Swapping residues in an antibody against a Pseudomonas thioredoxin domain protein

The target was a thioredoxin domain-containing protein from Pseudomonas, with this sequence: MTLQSVDASTFEAVVLKSSVPVIVLFSDESKKSSKNMTSSLETAAEDQGSKIKVVNKALDKSGPIEKNPAYDVQSAPTTLFFKNGKLERTIVGFYNYSDVFKAWVDELAKA

The starting antibody Fv, numbered sequentially along each chain, was: VH: EVQLVESGGNLVQPGGSLRLSCEVSGFDDDNQQTSWVRQAPGQGLEWLSIIQDEEDTSYAESVKDRFTISRPDSKNTLYLQMNSLRAEDTGTYFCARIGIVGFDLFTVWGQGTTVTVSS VL: DIQMTQSPSSLSASVGDRVTITCQASQDTRDMDNWYQQKPGKAPKLLIYGGKNRQTGVSSKFSGSGSGTHFTLTISSLQPEDIATYYCQQFGALTQSFGGGTKVEIK

Folding the sequences together gives this model.
């Protein structure tokens, strides 16, 4: 499974204006930890189906999305949970999909 | 069962250098984050550094630019290179796997290795 | 860096008492905070992770609560085996930090 990609120009439409919650992975494909988090989030996407959208954004530390003080994305991997255009949660680093991480995704996915 | 064993603690003079090792034995689940934490005699825990991979490391301000965390050989051995050692670096040094999520979420700590920095 | 202020630095309580230990973080920890128990001469042991999740094998007398910058560890009924020093930790930022510790004793 390959996550949909977004960039600075599509972020508003795909993430902020989405009708379902969106999980955004900021990644660097040269890093093992980003590859591992991608796999973890692919599992989350499969588990939740159409209840959420999971997308990938290549990290651009100088980019307008990353430098937004509300998000302040400084490293890859960093994962942001969005619901109704609002940031709900930030996860810095790689973690396996789990009871706690799964629980946060389950809560995000609730109507 | 995963175990972490620290080694390399020694007596060293101020300004000296020392390299600590953390060897993982038993089953290795390729856990994401491994840290060094120290404890001065009779004092609390102090986080020092964490590594997810060779290019994804962070350090406490107190040791930034003096200590280097690495895992160059394999996922089974973690190193902490300590330079420009000071008396306040004296303590027991632990390596630990620290995680927050899932079925393999738990912290495994070694027993520690002792570093003494004195004349 | 997120500074963790833990209180009290020590406490003494009777067997069976409810004990509460508090940590205040300088910034939101994003629920990425843990509680540890350390007995003399031993490595720390994880009790609570992610703010309120009890680690496997940890007694239900231990519970964590709080959000944002304010977190507590509660021991519902203190027993002699709970004599230890307790630490909070945050890992929600690029760097991590521990609280100063709380030494718990039986009077």
């Amino acid at each position: 499974m390959t996550l949909q990609s977004v960039d600075a120009s599509t972020f508003e439409a795909v993430v902020l204006k989405s009708s379902v919650p969106v999980i955004v992975l900021f990644s660097d494909e040269s890093k093992k930890s980003s590859k591992n988090m991608t796999s973890s989030l692919e599992t989350a996407a499969e588990d939740q189906g159409s209840k959420i959208k999971v997308v990938n954004k290549a990290l651009d530390k100088s980019g307008p999305i990353e430098k937004n003080p509300a998000y302040d994305v400084q490293s890859a991997p960093t994962t942001l949970f969005f619901k109704n255009g609002k940031l709900e949660r930030t996860i810095v680093g790689f973690y396996n999909y789990s009871d706690v991480f799964k629980a946060w995704v389950d809560e995000l996915a609730k109507a | 069962e995963v175990q972490l064993v620290e080694s390399g603690g020694n007596l060293v003079q101020p300004g000296g250098s020392l390299r600590l090792s953390c060897e993982v034995s038993g089953f290795d689940d390729d856990n994401q984050q491994t840290s060094w934490v120290r404890q001065a005699p009779g004092q609390g825990l102090e986080w020092l550094s964490i590594i997810q991979d060779e290019e994804d490391t962070s350090y406490a301000e107190s040791v930034k630019d003096r200590f280097t965390i690495s895992r160059p050989d394999s996922k089974n051995t973690l190193y902490l290179q300590m330079n420009s050692l000071r008396a306040e670096d004296t303590g027991t040094y632990f390596c630990a796997r620290i995680g927050i999520v899932g079925f393999d979420l738990f912290t495994v700590w070694g027993q520690g290795t002792t570093v003494t920095v004195s004349s | 860096d997120i500074q963790m202020t833990q209180s009290p630095s020590s406490l003494s309580a009777s067997v069976g008492d409810r004990v509460t230990i508090t940590c205040q973080a300088s910034q939101d920890t994003r629920d990425m905070d843990n509680w540890y128990q350390q007995k003399p001469g031993k490595a720390p042991k994880l009790l609570i992770y992610g703010g309120k999740n009890r680690q496997t094998g940890v007694s239900s007398k231990f519970s964590g609560s709080g959000s944002g910058t304010h977190f507590t560890l509660t021991i519902s009924s203190l027993q002699p085996e709970d004599i230890a020093t307790y630490y909070c930790q945050q890992f929600g930022a690029l760097t991590q930090s521990f609280g100063g510790g709380t030494k718990v004793e039986i009077k």

All structures and binding effects described here were predicted by computer, and none was measured in a laboratory.

The first variant was heavy-chain D53R+D56G, in CDR-H2. D53 had hydrogen-bonded to the backbone of target K32, and D56 to target S33. The short version for this pair: likely far worse binding. The complex could not be modelled with confidence, so the starting design remained the incumbent. Removing two acids and adding an arginine plausibly made the loop a poor partner for target K31 and K32, both positively charged.

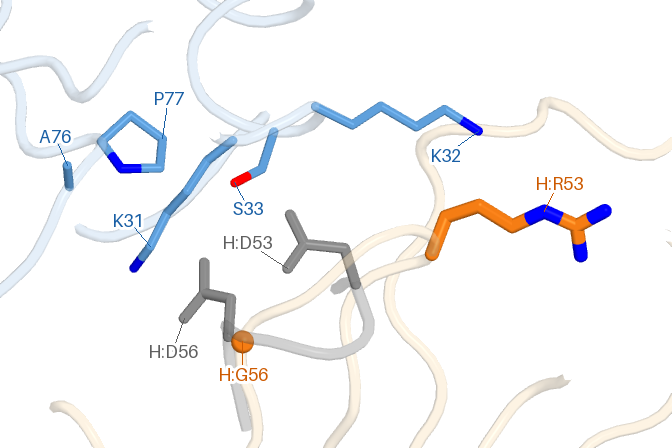
Heavy-chain D53R+D56G laid onto the earlier pose near target K31, K32 and S33, with old side chains gray, new ones orange and target residues blue. Throughout, dashed lines are the polar contacts of just the one model drawn; the text follows the consensus of the predictions, so the two can differ.

Light-chain R30F+M32Q changed CDR-L1, where R30 had rested against target T90 and M32 against target Y95. The thing to know about this pair is that it was predicted to strengthen the interaction, and it became the incumbent. F30 lay along target E88, R89 and T90, with a backbone hydrogen bond to R89. Q32 bonded to the target's T90 backbone and packed against its W104, while light-chain Y49 gained a hydrogen bond to target D99. A flat ring over a strand and an amide bonding to its backbone seemed well suited here, though their effects were not separated.

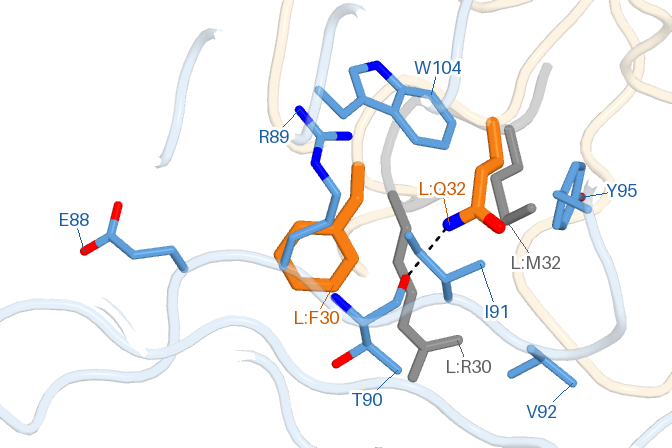
Light-chain R30F+M32Q beside target E88 to V92, Y95 and W104.

Heavy-chain L105I + light-chain F30I paired a residue that had no steady target contact with the ring covering target E88 to T90. With these swaps in place, the modelled binder appeared to fall far short of the incumbent. I30 kept the backbone bond and packing at target R89 but lost E88 and T90, probably because a branched side chain covers less of the strand. Heavy-chain I105 made no steady contact either, though an indirect effect on its loop was possible.

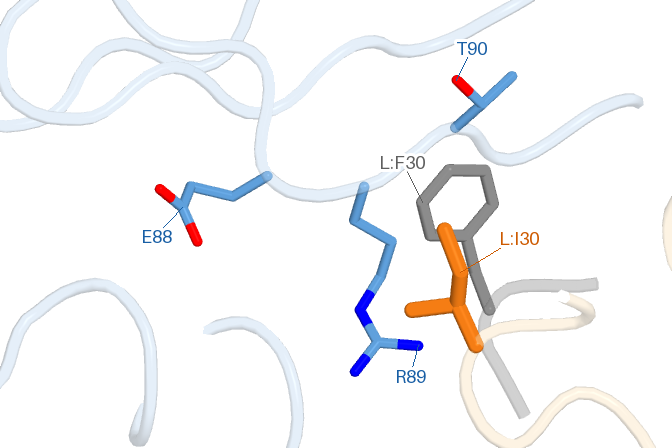
Light-chain F30I beside target E88, R89 and T90.

Light-chain F30G+N53S removed that ring altogether and shortened a CDR-L2 residue that had only grazed target V100. In short, the prediction was worse binding. G30 retained just the backbone bond to target R89, S53 remained marginal, and light-chain L94 picked up target Q74. Lost ring packing was the likely cost. The drop was smaller than in the isoleucine variant, however, so side-chain size alone did not explain the results.

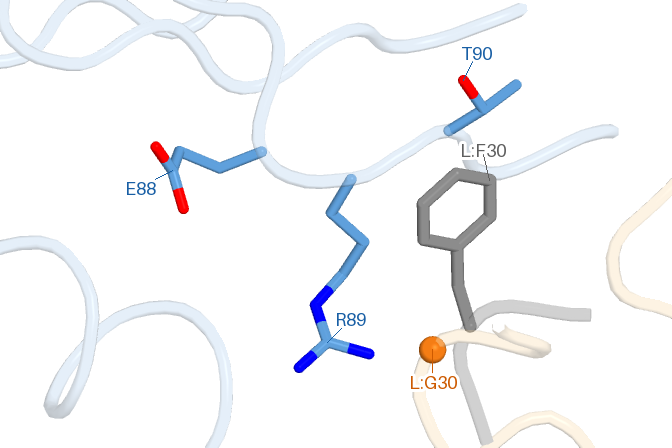
Light-chain F30G beside target E88, R89 and T90.

Light-chain N53F+F91Q altered two residues with only glancing contacts, N53 with target V100 and F91 with target Y95. This pair was predicted to leave the interaction much as it was, and the incumbent stayed. F53 packed against target V100, Q91 still just brushed target Y95, and heavy-chain D53 gained contact with target K31. Either the added packing was worth little or the loss of the F91 ring offset it.

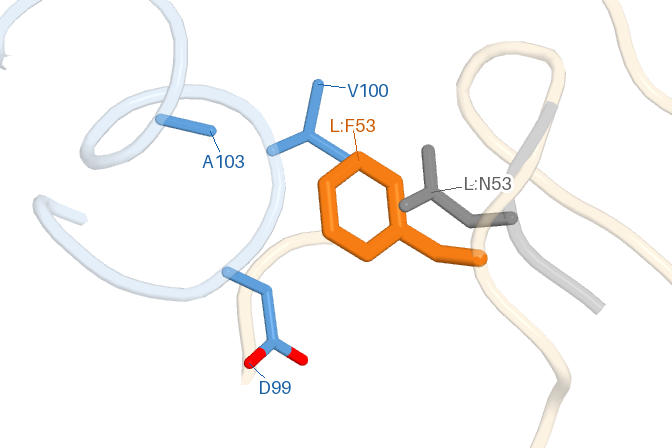
Light-chain N53F near target D99, V100 and A103.

Light-chain F30D+F91N put small polar residues in place of the ring on target E88 to T90 and the ring near target Y95. The resulting binder was computed to underperform the incumbent badly, and no reliable binding position emerged. Aspartate would give up the ring's packing and bring a negative charge near target E88, although the swap at light-chain 91 could also have contributed.

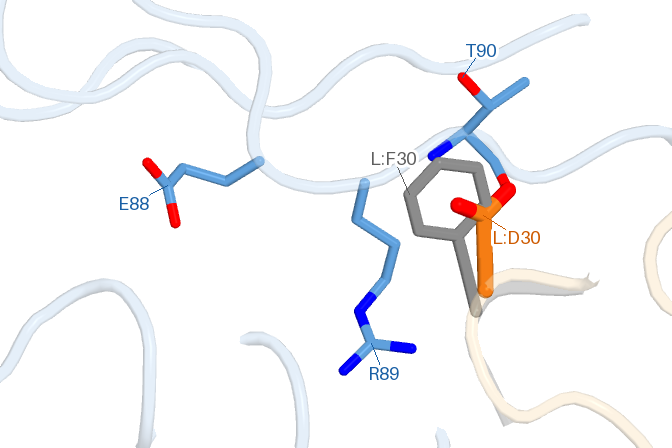
Light-chain F30D laid onto the earlier pose beside target E88, R89 and T90.

Next came heavy-chain D56Q + light-chain F91K. In the incumbent, D56 formed a salt bridge with target K31 as well as its bond to S33, while F91 lay at the fringe of target Y95. The short version: likely far worse binding. The antibody's placement became uncertain. Glutamine can hydrogen-bond but cannot form a salt bridge, and the new lysine may have added a charge where it was poorly accommodated.

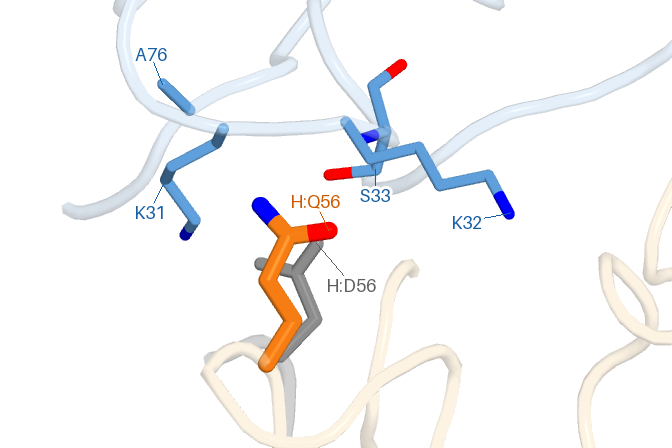
Heavy-chain D56Q laid onto the earlier pose near target K31, K32, S33 and A76.

Heavy-chain I100Y + light-chain Q32W introduced two large aromatics. I100 had packed against target Y95 and V100, and Q32 had engaged the target's T90 backbone and W104. Together the swaps were predicted to weaken the interaction greatly. Heavy-chain Y100 reached target F94, Y95 and N96, bonding to the N96 backbone. Light-chain W32 kept the bond to target T90 and packed against I91, Y95, V100 and W104. Meanwhile light-chain F30 lost target T90, and light-chain Y49 lost target D99 and V100. The bulky rings may have made their own contacts by displacing their neighbours.

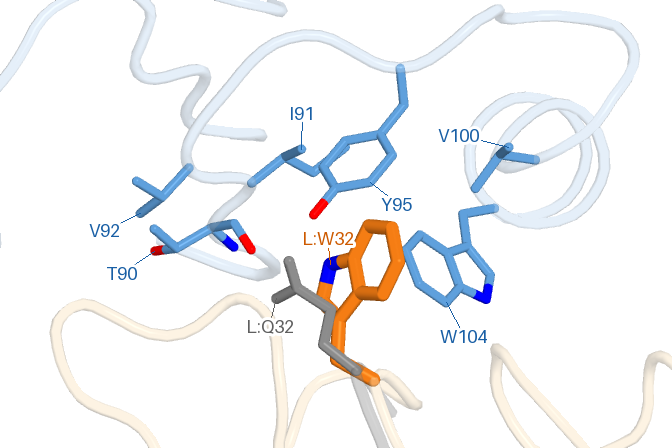
Light-chain Q32W among target T90, I91, V92, Y95, V100 and W104.

Heavy-chain N31D+I100V made subtler changes. N31 had skimmed target N36 and F94, and I100 had sat against target Y95 and V100. With these swaps in place, the modelled binder appeared to match the incumbent, which was retained. D31 had no steady contact, and V100 of the heavy chain only brushed target F94 and Y95. This suggested that the isoleucine's close packing was not essential.

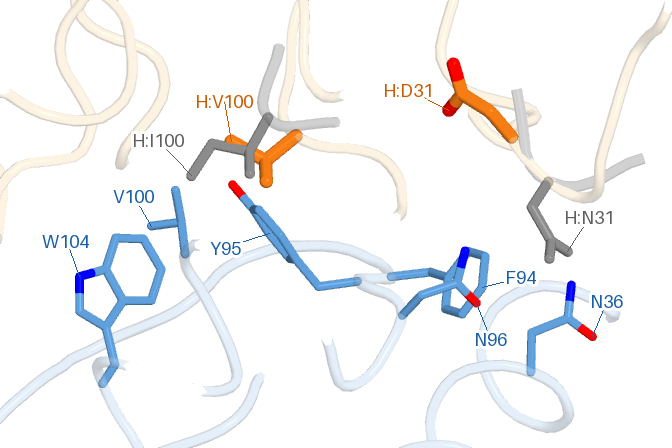
Heavy-chain N31D+I100V near target N36, F94, Y95, V100 and W104.

Heavy-chain N31D + light-chain Q32D combined the same peripheral swap near target N36 and F94 with a change to the glutamine bonded to target T90. In brief, much poorer binding was expected. No dependable complex was obtained. Because N31D had just been tolerated, suspicion fell on Q32D. Aspartate is shorter than glutamine, lacks its hydrogen-bond donor, and would place a charge beside the hydrophobic target W104.

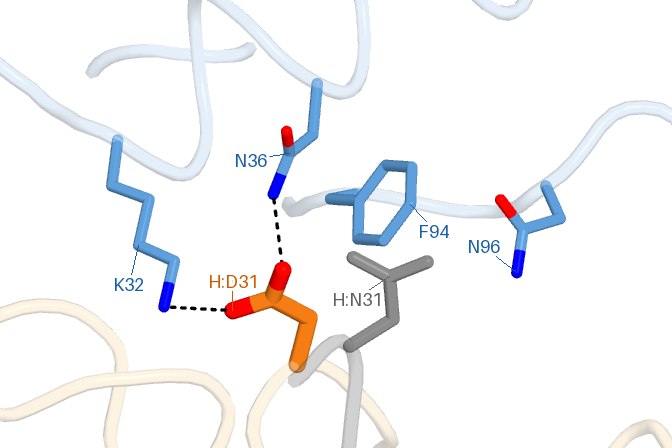
Heavy-chain N31D near target K32, N36, F94 and N96.

Heavy-chain E55W+D56H replaced two acids, E55 loosely beside target K31 and D56 engaged with target K31 and S33. The main point about this pair is that it was predicted to weaken the interaction severely. The model could not settle on a bound arrangement. As in the earlier variants lacking D56, the loop had lost negative charge opposite the target's lysines, and the tryptophan's bulk may have compounded the problem.

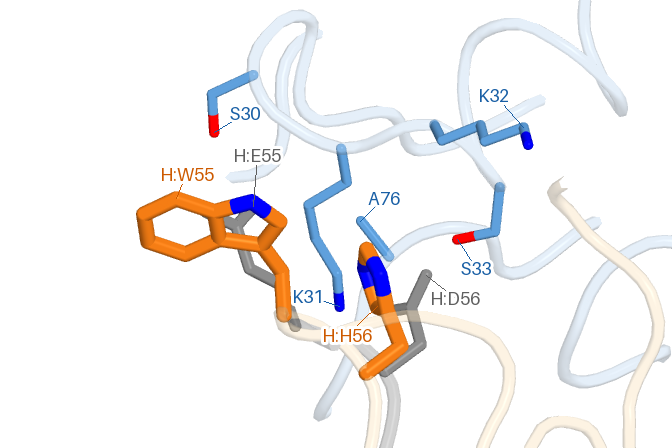
Heavy-chain E55W+D56H laid onto the earlier pose near target S30 to S33 and A76.

In heavy-chain D53N+F103G, the old aspartate had only light contact with target K32 and S33, and the CDR-H3 phenylalanine had no steady partner. The modelled binder appeared to underperform the incumbent. Yet N53 hydrogen-bonded to target S33 and the A76 backbone, G103 made a backbone bond to target S98, and heavy-chain E54 bonded to the backbone of target K32 and S33. Light-chain Y49 lost its bond to target D99. These contacts did not explain the decline; the missing charge or a more flexible loop might have.

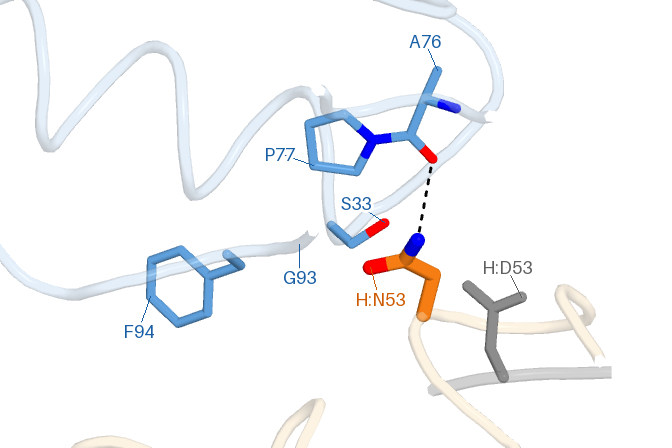
Heavy-chain D53N near target S33, A76, P77, G93 and F94, with the old binder laid onto the new pose.

Heavy-chain N31D+F103P again changed the asparagine at the edge of target N36 and F94 and the phenylalanine without a steady contact. The short version for this pair: likely better binding. Both swaps were carried forward in the new incumbent. D31 made no lasting contact, P103 just reached target D99, and light-chain Y49 lost its bond to that residue, so contacts offered little explanation. Proline restricts the backbone and may have steadied CDR-H3, consistent with the poorer glycine variant, but it was never tested alone.

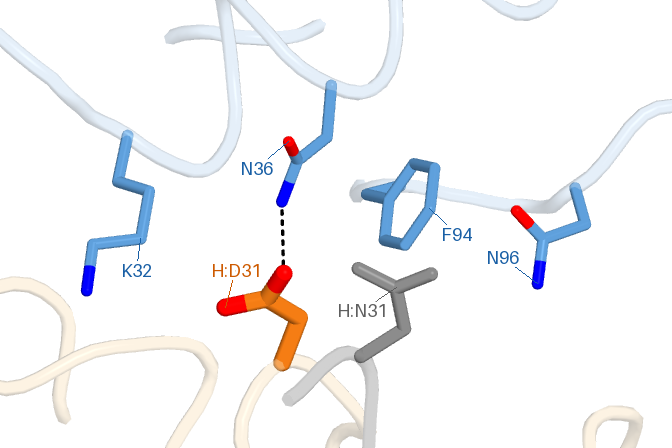
Heavy-chain N31D beside target K32, N36, F94 and N96.

Heavy-chain P103K + light-chain Q32M replaced that proline, next to target D99, and the glutamine engaging target T90 and W104. The pair was predicted to weaken the interaction sharply. K103 found no steady partner, despite the nearby acid. M32 packed against target I91 and W104 but lacked the bond to the T90 backbone, and light-chain L94 lost target V92. Both the missing polar anchor and a looser CDR-H3 were plausible causes.

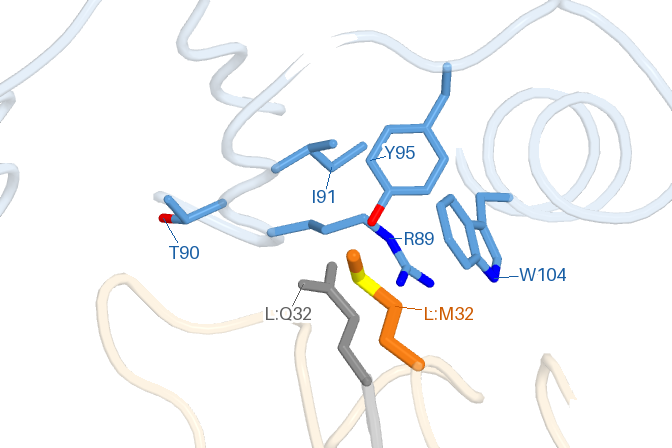
Light-chain Q32M among target R89, T90, I91, Y95 and W104.

Light-chain F30R+Y49W restored the original arginine in place of the ring on target E88 to T90 and enlarged a framework residue resting on target V100. With these swaps, the binder was computed to trail the incumbent by a wide margin. R30 kept only the backbone bond to target R89, and W49 simply packed against target V100 as before. Lost strand coverage was again a likely factor, perhaps with repulsion between the new arginine and target R89.

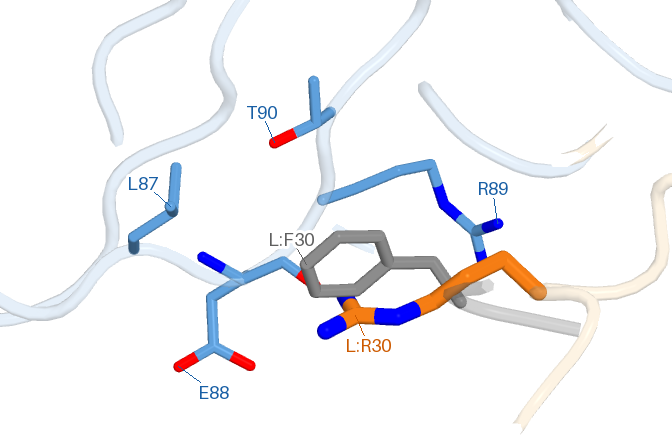
Light-chain F30R beside target L87, E88, R89 and T90.

Heavy-chain Q33F + light-chain Q96R changed two little-used glutamines: Q33 had grazed target F94, and Q96 had no steady contact. In short, better binding was predicted, and this variant took over as the incumbent. F33 packed against target G93 and Y95, while R96 lightly touched Y95. Heavy-chain D31 and Q52 gained packing on target F94, and light-chain F91 lost its contact with target Y95. Glycine leaves room for a ring to lie close to the backbone, which probably suited F33, although the arginine may have shared in the gain.

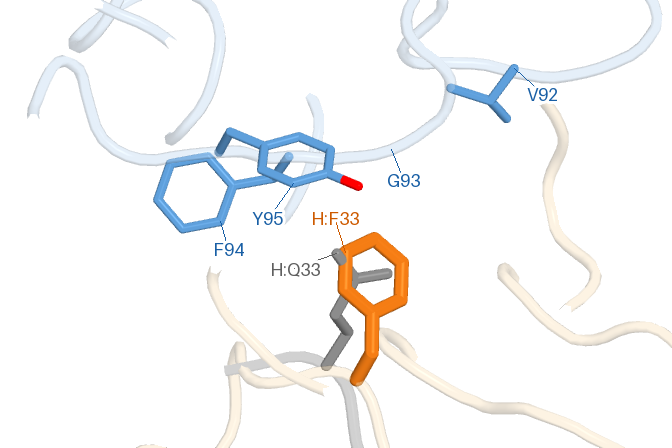
Heavy-chain Q33F beside target V92, G93, F94 and Y95.

Heavy-chain Q52Y+D56T altered two well-connected residues. Q52 had packed against target F94 and bonded to its backbone, and D56 had held target K31 and S33. This pair was predicted to weaken the interaction greatly. Y52 merely brushed target V92, and T56 made only faint contact with target K31, S75 and A76. Heavy-chain F33 also lost target Y95, and heavy-chain D53 lost its bonds to the target's K32 and S33 backbone. Removing these polar anchors seemed to loosen the surrounding interface.

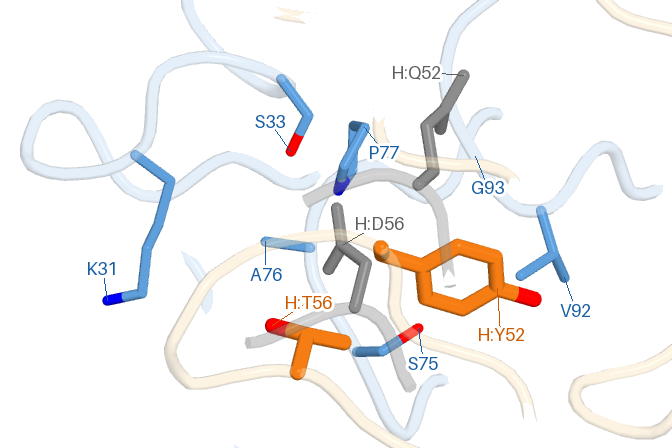
Heavy-chain Q52Y+D56T near target K31, S33, S75 to P77, V92 and G93.

Light-chain F30V+G92S changed the ring, which now spanned target L87 to T90, and a glycine at the margin of target T90 and V92. With these swaps in place, the modelled binder appeared to underperform the incumbent. V30 kept only its packing and backbone bond at target R89, S92 stayed marginal, and heavy-chain D53 lost its bond to the target's K32 backbone. Like isoleucine, valine was hydrophobic but apparently lacked the reach to cover the strand.

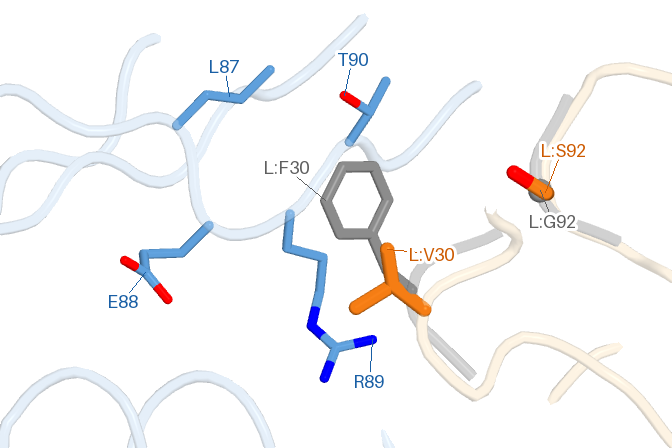
Light-chain F30V+G92S beside target L87, E88, R89 and T90.

The best design overall carried heavy-chain N31D+Q33F+F103P and light-chain R30F+M32Q+Q96R. It had a confidently modelled interface and was predicted to bind far better than the starting antibody.

Its sequence was: VH: EVQLVESGGNLVQPGGSLRLSCEVSGFDDDDQFTSWVRQAPGQGLEWLSIIQDEEDTSYAESVKDRFTISRPDSKNTLYLQMNSLRAEDTGTYFCARIGIVGPDLFTVWGQGTTVTVSS VL: DIQMTQSPSSLSASVGDRVTITCQASQDTFDQDNWYQQKPGKAPKLLIYGGKNRQTGVSSKFSGSGSGTHFTLTISSLQPEDIATYYCQQFGALTRSFGGGTKVEIK

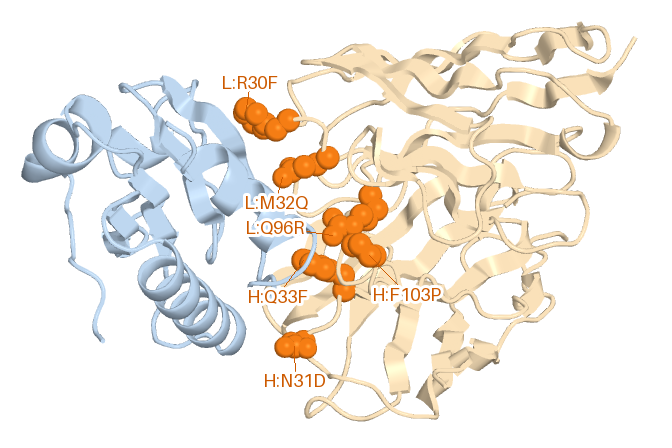
The whole final complex, with the target pale blue, the binder pale orange and side chains that differ from the start as orange spheres.

The predictions favored acidic residues opposite the target's K31, K32 and S33. Heavy-chain D30 and D56 supplied salt bridges, and heavy-chain D53 bonded to the target backbone. Along the target's L87 to T90 strand, they favored phenylalanine at light-chain 30 and glutamine at light-chain 32, whose amide bonded to target R89 and T90 beside W104. Around target G93 to Y95, they favored a ring at heavy-chain 33 and a backbone-bonding glutamine at heavy-chain 52. Light-chain Y49 and F91 covered target V100 and W104, and the best design also had proline at heavy-chain 103, against target D99, and arginine at light-chain 96.

Because swaps came in pairs, these preferences remained inferences. The changes to avoid, on these predictions, were removing acidic residues from CDR-H2, putting small, branched or charged side chains at light-chain 30, replacing the light-chain 32 amide, and crowding the region around target Y95 with large aromatics at both heavy-chain 100 and light-chain 32.